# Shaping a minibinder against a DUF4352 protein

The target is a bacterial DUF4352 domain-containing protein, or possibly one domain of it. Its site centers on an exposed β-strand, which pairs backbone to backbone with strand 4 of a 67-residue minibinder.

Target sequence: MKLTSAMLADAAQVTAGKLYVLGGAFDTITARSFPVVYRSLAVVLVAEVGPSDRNRDLSLRIALFDEDGGDMGVESLGNLRVGAPASIPAGAATVVPLVGAFGNVRFPGPGGYVFVVEHEGGELARIPFRLRLAP

Starting binder: MKIKIDENITIEIDSDDPDDEELLEEAKEMLSKKIKKAKEEGYEIKGVNVTINRLTGEIVIMILVAR

Predicted structure:
């Protein structure tokens, strides 16, 4: 399993096999004061599941750290399984959209943060972003 | 469709066909196992999302946890 896309969004959902993204592809959040509880943040991933990964319970982890490597204590834990219907060619990969919805995340201060996406002990992506104090 | 997992956790399942019962039962079982494991590891469950697609046999579970 590998990722073909990884980004932040204000919100996202998957409906009828399609990904819907609102306010995507940003790397900076502005807050009026700190600490701040940010109501709605989504980590949007597009996975490619190859034929060797079909009918397996695949796991992933999205963890949040500050720029000093401090654990923010909040994670999205994912499990996915993709079947092998006869209509899909045996050598084909399947596109699977994934959304890690992070509601009410507490950010203690301005600065850098990073989401890290892991699968089977290996890192699939890093999504860095910043919190800034409003002028 | 809404499914109540416990007093504080209700999930919405993105399914457009009520005849997806076998996938739904499988997804419920996967979710229950994941929630139990997360609680045993000291996590608090903050949110749950489950998606199924019978055309691909796809089940996706994403849970937000904190500790």
């Amino acid at each position: 399993m590998k990722l073909t896309s990884a980004m932040l969004a204000d919100a996202a959902q998957v409906t009828a096999g399609k990904l819907y993204v609102l306010g995507g592809a940003f790397d900076t959040i502005t807050a009026r004061s700190f600490p701040v509880v940010y109501r709605s943040l989504a980590v949007v991933l597009v996975a490619e599941v190859g034929p060797s990964d079909r009918n397996r319970d695949l796991s992933l982890r999205i963890a949040l750290f500050d720029e000093d490597g401090g654990d923010m204590g909040v994670e999205s834990l994912g499990n996915l399984r993709v079947g092998a219907p006869a209509s899909i060619p045996a050598g084909a990969a399947t596109v699977v959209p994934l959304v890690g919805a992070f509601g009410n995340v507490r950010f203690p201060g301005p600065g850098g943060y990073v989401f890290v996406v892991e699968h089977e002990g290996g890192e699939l992506a890093r999504i860095p972003f910043r919190l800034r104090l409003a002028p | 469709m809404k499914i109540k997992i416990d007093e504080n956790i209700t999930i919405e399942i993105d399914s457009d066909d009520p005849d997806d019962e076998e996938l739904l039962e499988e997804a419920k079982e996967m979710l229950s196992k994941k929630i139990k494991k997360a609680k045993e590891e000291g996590y608090e469950i903050k949110g749950v999302n489950v998606t199924i697609n019978r055309l691909t046999g796809e089940i996706v579970i994403m849970i937000l946890v904190a500790r």

All structures here are modeled, and every effect on binding is an estimate that no experiment has tested. Each mutant is made from, and compared with, the best binder so far, called the parent sequence.

## Aspartate 14 to tyrosine, valine 60 to tryptophan

Binder Asp14, in a loop, touches target Thr15 and hydrogen-bonds to the Ala16 backbone. Binder Val60, on strand 4, rests against target Leu98. Is it correct to say that this mutant outperforms the parent sequence?

Prediction: No, performance is on par. Trp60 reaches across target Leu60, Gly78, Asn79, Leu80 and Leu98 and hydrogen-bonds to the Val99 backbone, while Tyr14 finds no lasting partner. The gain and loss may cancel.

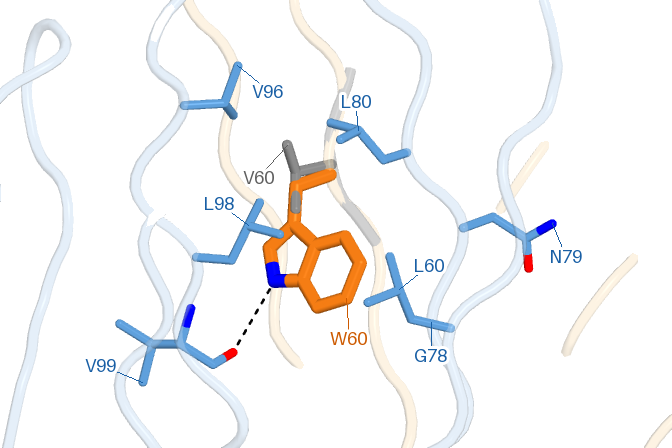
Valine 60 to tryptophan near target Leu80, Leu98 and Val99, with the old side chain gray, the new one orange and target residues blue. Here and below, any dashes link polar atoms that lie close in one sampled model; the text follows the consensus of the predictions, so the two can differ.

## Lysine 34 to tyrosine, isoleucine 63 to tyrosine

Binder Lys34, on helix 1, touches target Leu77 and hydrogen-bonds to Asn79. Binder Ile63, on strand 4, pairs with and leans on target Leu77. Tighter or looser binding with tyrosines here?

Prediction: Neither, really. Tyr34 hydrogen-bonds to target Asp57 but leaves Leu77, while Tyr63 hydrogen-bonds to target Asn79 and, through its backbone, Ser76. The rings seem to redistribute interactions without net benefit.

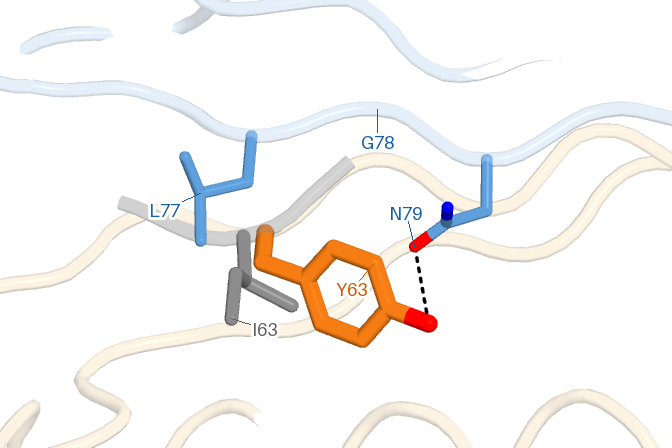
Isoleucine 63 to tyrosine beside target Leu77, Gly78 and Asn79.

## Methionine 30 to valine, lysine 34 to isoleucine

On the binder's helix 1, Met30 grazes target Asp57, Asn79 and Arg81, while Lys34 engages target Leu77 and Asn79. Do these mutations strengthen or weaken binding?

Prediction: Neither; binding stays about the same. Val30 meets target Asn79, and Ile34 keeps target Leu77 but cannot supply lysine's hydrogen bond. Modest new packing may merely replace what is lost.

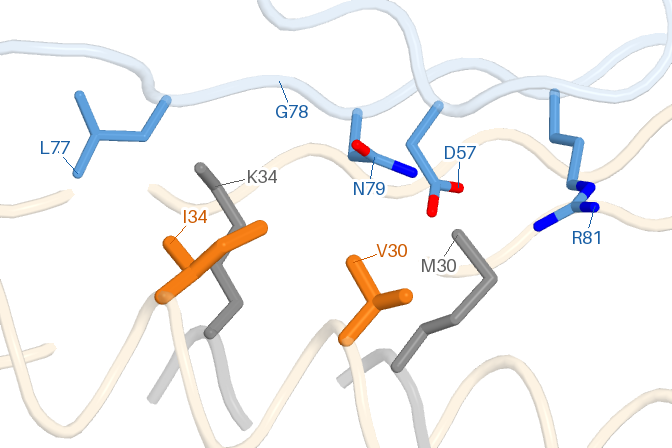
Methionine 30 to valine and lysine 34 to isoleucine near target Leu77 and Asn79.

## Tyrosine 43 to leucine, valine 65 to leucine

Binder Tyr43, in a loop, lies against target Glu75 and hydrogen-bonds to it. Binder Val65, on strand 4, touches target Glu75 and Leu77. Does this mutant outperform the parent sequence?

Prediction: No, it underperforms by a wide margin. Leu65 keeps valine's contacts, but Leu43 loses hold of the target, and packing elsewhere on target Leu77 and Val96 disappears. Losing tyrosine's bond to the glutamate is a likely cause, although the bulkier Leu65 may contribute.

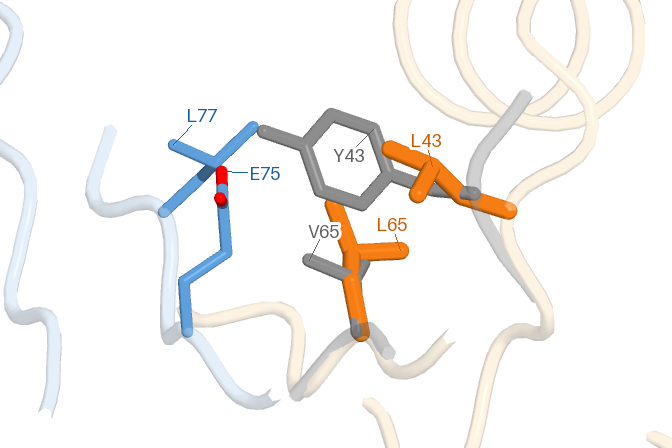
Tyrosine 43 to leucine and valine 65 to leucine beside target Glu75 and Leu77.

## Threonine 56 to methionine, isoleucine 61 to glutamate

Binder Thr56, in a loop, and Ile61, on strand 4, form backbone hydrogen bonds with target Gly83 and Asn79, respectively. Tighter or looser binding after these mutations?

Prediction: Looser. The backbone bonds survive and Met56 reaches target Pro85 and Ile88, but binder Lys34 loses its bond to target Asn79, and packing on target Leu77 thins. A charge replacing the hydrophobic Ile61 may unsettle its neighbors, though neither mutation is tested alone.

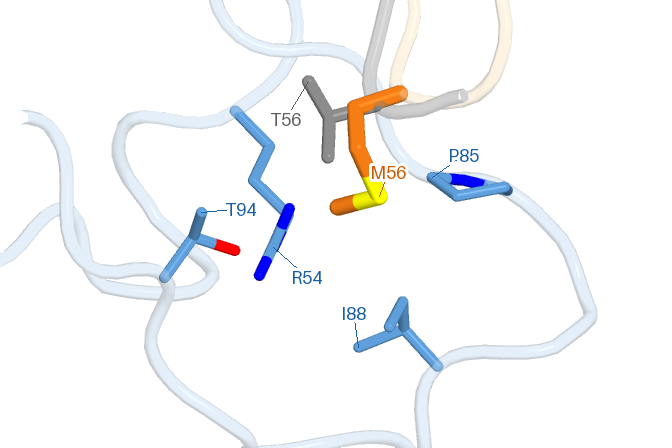
Threonine 56 to methionine near target Pro85, Ile88 and Thr94.

## Glycine 57 to proline

Binder Gly57, in the loop just before strand 4, makes a backbone hydrogen bond with target Gly83. Does proline strengthen or weaken binding?

Prediction: It strengthens binding, and this mutant becomes the parent sequence. Pro57 keeps the bond and settles against target Gly83 and Pro85. Binder Glu58 gains contact with target Val82, although binder Thr56 loses its backbone bond. Proline probably helps by adding nonpolar surface and stiffening the loop.

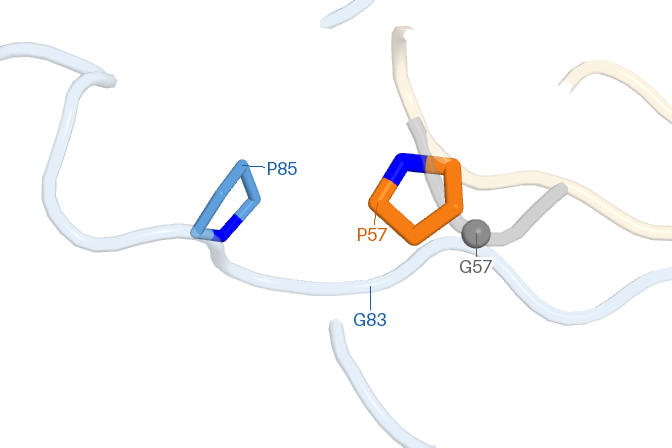
Glycine 57 to proline beside target Gly83 and Pro85.

## Leucine 64 to glycine

Binder Leu64, on strand 4, sits against target Val74 and Phe102. Can we say that the glycine mutant outperforms the parent sequence?

Prediction: No, it underperforms. Gly64 only brushes target Glu75 and Ser76, and binder Ile63 loses its packing on target Leu77. Removing the side chain likely uncovers a hydrophobic patch and makes the strand more flexible.

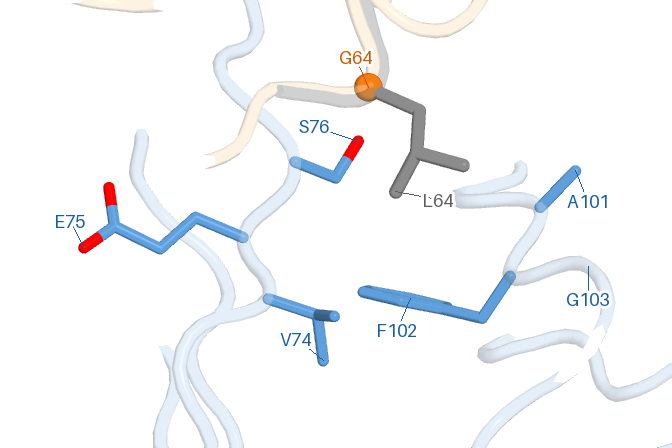
Leucine 64 to glycine near target Val74 and Phe102.

## Proline 57 to glutamate, isoleucine 63 to tryptophan

The binder's loop residue Pro57 touches target Gly83 and Pro85, and its strand residue Ile63 touches target Leu77. Tighter or looser binding with both replaced?

Prediction: Looser. Glu57 still touches target Pro85 but no longer nestles against Gly83. Trp63 hydrogen-bonds to target Asn79 as binder Lys34 loses that bond, and binder Arg67 gains a salt bridge to target Glu75. Losing proline's rigidity plausibly outweighs the gains, though tryptophan's bulk could also matter.

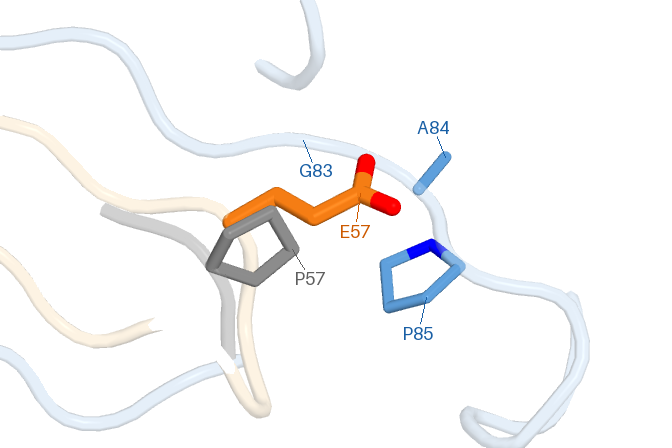
Proline 57 to glutamate beside target Gly83, Ala84 and Pro85.

## Threonine 10 to aspartate, lysine 34 to phenylalanine

Binder Thr10, on strand 2, has no regular target partner. Binder Lys34 reaches from helix 1 to target Leu77 and Asn79. Do these mutations strengthen or weaken binding?

Prediction: They strengthen it, and both enter the parent sequence. Phe34 covers target Leu77, Gly78 and Asn79, and the backbone of binder Ile63 gains a bond to target Ser76. Glycine's lack of a side chain may leave room for a flat ring. Asp10 makes no lasting contact, so Phe34 is the likelier contributor, but their effects are not separated.

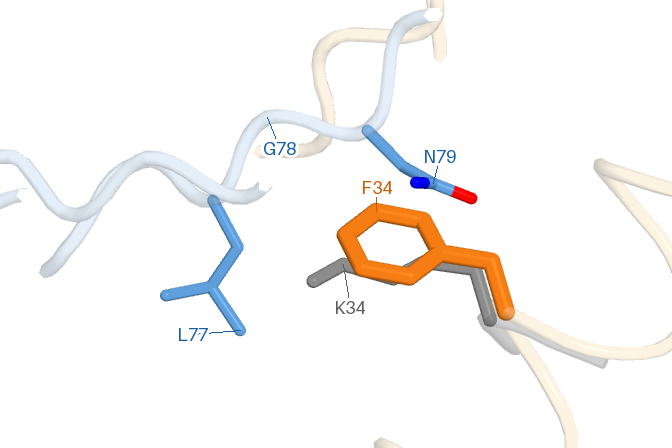
Lysine 34 to phenylalanine beside target Leu77, Gly78 and Asn79.

## Threonine 51 to asparagine

Binder Thr51, on strand 3, only skims target Val14. Does the asparagine mutant outperform the parent sequence?

Prediction: No, the two are on par. Asn51 sits more closely against target Val14, but a polar amide probably gains little from a nonpolar neighbor.

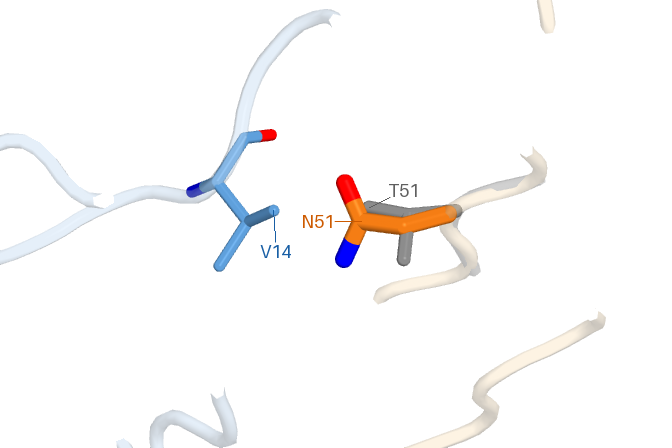
Threonine 51 to asparagine beside target Val14.

## Alanine 66 to arginine

Binder Ala66, at the end of strand 4, lightly touches target Gly73. Tighter or looser binding with arginine?

Prediction: Neither, really. Arg66 leans on target Val74, but the cost of restraining a long, flexible side chain may offset that contact.

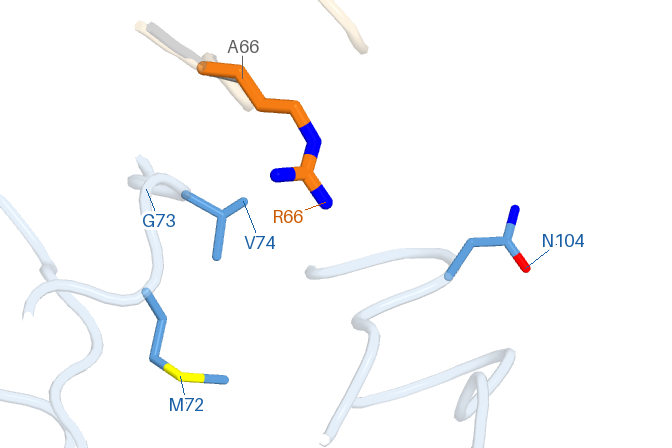
Alanine 66 to arginine near target Gly73 and Val74.

## Glutamate 12 to aspartate, threonine 51 to asparagine

Binder Glu12, on strand 2, has no lasting target contact, while Thr51, on strand 3, grazes target Val14. Does this pair of mutations strengthen or weaken binding?

Prediction: Neither; binding is about unchanged. Asp12 remains unengaged and Asn51 only brushes target Val14, suggesting that its closer contact in the single mutant is marginal.

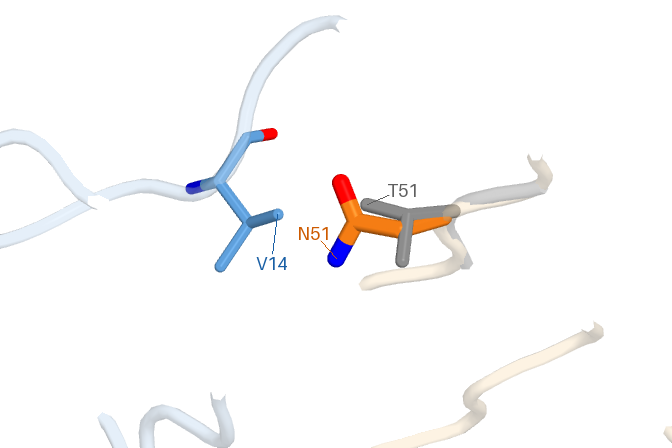
Threonine 51 to asparagine in the double mutant, with target Val14.

## Glycine 47 to glutamate, glutamate 58 to isoleucine

Binder Gly47, on strand 3, lacks a regular target partner, and Glu58, on strand 4, touches target Val82. Is it fair to say that this mutant outperforms the parent sequence?

Prediction: No, it performs comparably. Ile58 spans target Val82 and Val96, while Glu47 skims target Ala101 and Gly103. However, binder Pro57 loses packing on target Gly83, and binder Ile63 loses its bond to target Ser76, perhaps canceling the hydrophobic gain.

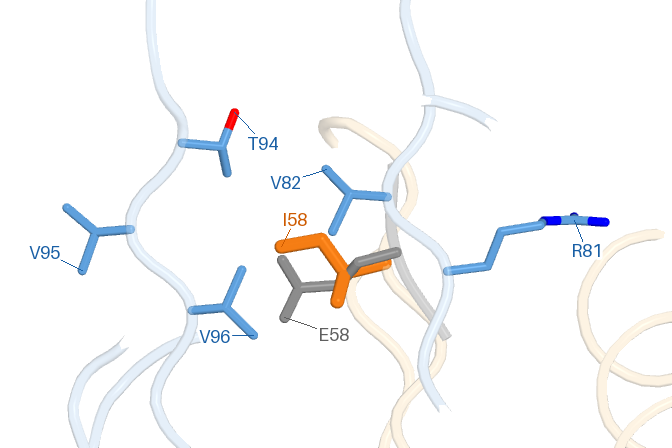
Glutamate 58 to isoleucine near target Val82 and Val96.

## Glutamate 12 to aspartate

Binder Glu12, on strand 2, does not consistently engage the target. Tighter or looser binding when it alone is shortened?

Prediction: Neither. Asp12 keeps the charge and likewise finds no partner, so the interface presumably feels little difference.

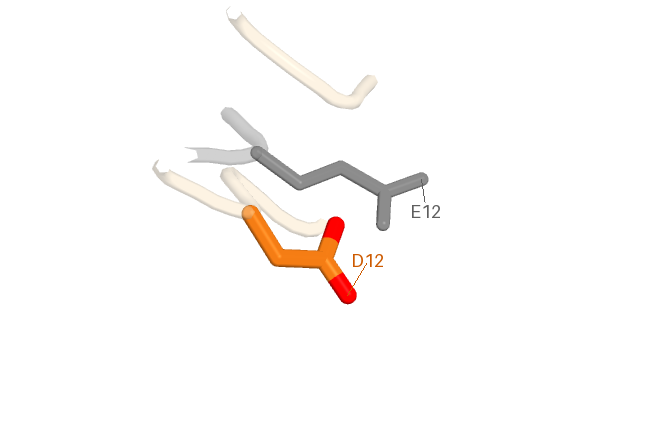
Glutamate 12 to aspartate, with no target residue close enough to draw.

## Aspartate 6 to lysine

Binder Asp6, on strand 1, makes no sustained contact with the target. Does reversing its charge strengthen or weaken binding?

Prediction: Neither; binding stays much the same. Lys6 is also unengaged, and is probably too distant for its charge to matter.

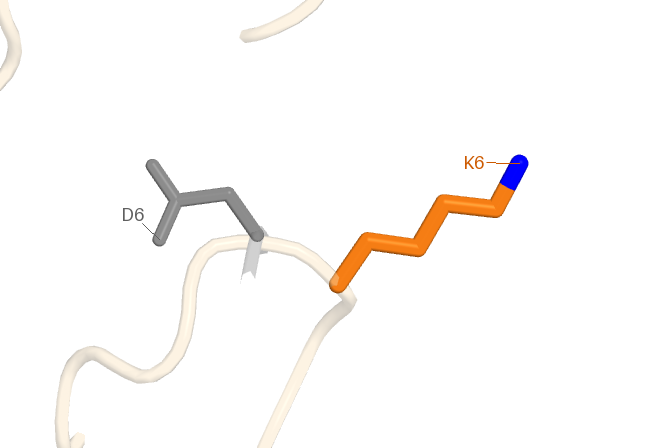
Aspartate 6 to lysine, with no target residue near enough to show.

## Methionine 30 to glutamine, threonine 56 to leucine

Binder Met30, on helix 1, now lies across target Asn79, Leu80 and Arg81. Binder Thr56, in its loop, touches target Thr94. Does this mutant outperform the parent sequence?

Prediction: No, it underperforms. Leu56 keeps target Thr94, but Gln30 retains only target Arg81, which loses its salt bridge to binder Glu26. Reduced helix contact is a plausible cause, although a cost from replacing Thr56 cannot be excluded.

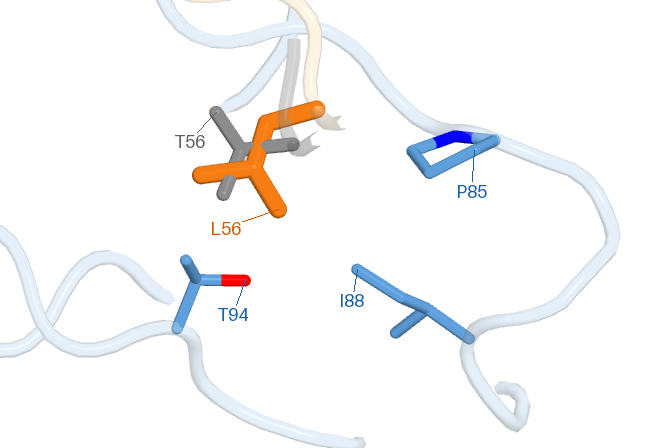
Threonine 56 to leucine near target Pro85, Ile88 and Thr94.

## What does this target want from a binder?

The best predicted design carries glycine 57 to proline, threonine 10 to aspartate and lysine 34 to phenylalanine. It ranks above the start, and its interface is modeled with confidence.

Final binder: MKIKIDENIDIEIDSDDPDDEELLEEAKEMLSKFIKKAKEEGYEIKGVNVTINRLTPEIVIMILVAR

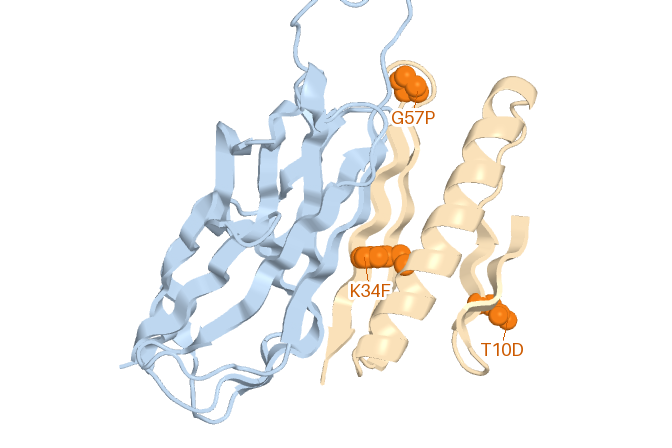
The final complex, with the target pale blue, the binder pale orange and side chains that differ from the start as orange spheres.

The predictions favor a binder strand whose backbone at positions 59, 61, 63 and 65 pairs with target Arg81, Asn79, Leu77 and Glu75. Single mutations give the clearest side-chain lessons: proline at binder position 57 against target Gly83 and Pro85, and a hydrophobic residue such as leucine at 64 over target Val74 and Phe102.

Double mutants suggest, less directly, phenylalanine at binder position 34 across target Leu77 to Asn79; tyrosine and isoleucine there bring no gain in their pairings. They also support keeping binder Tyr43 bonded to target Glu75, a nonpolar residue at binder position 30, and binder Glu26 paired with target Arg81.

The predictions argue against stripping away Leu64 or replacing Tyr43 and Val65 together with leucines, and more tentatively against charge at binder position 61 or larger hydrophobic residues at 56. Changes at binder positions 6, 12, 51 and 66 make little computed difference. Added contacts alone are not enough, so weigh each against the interactions it displaces.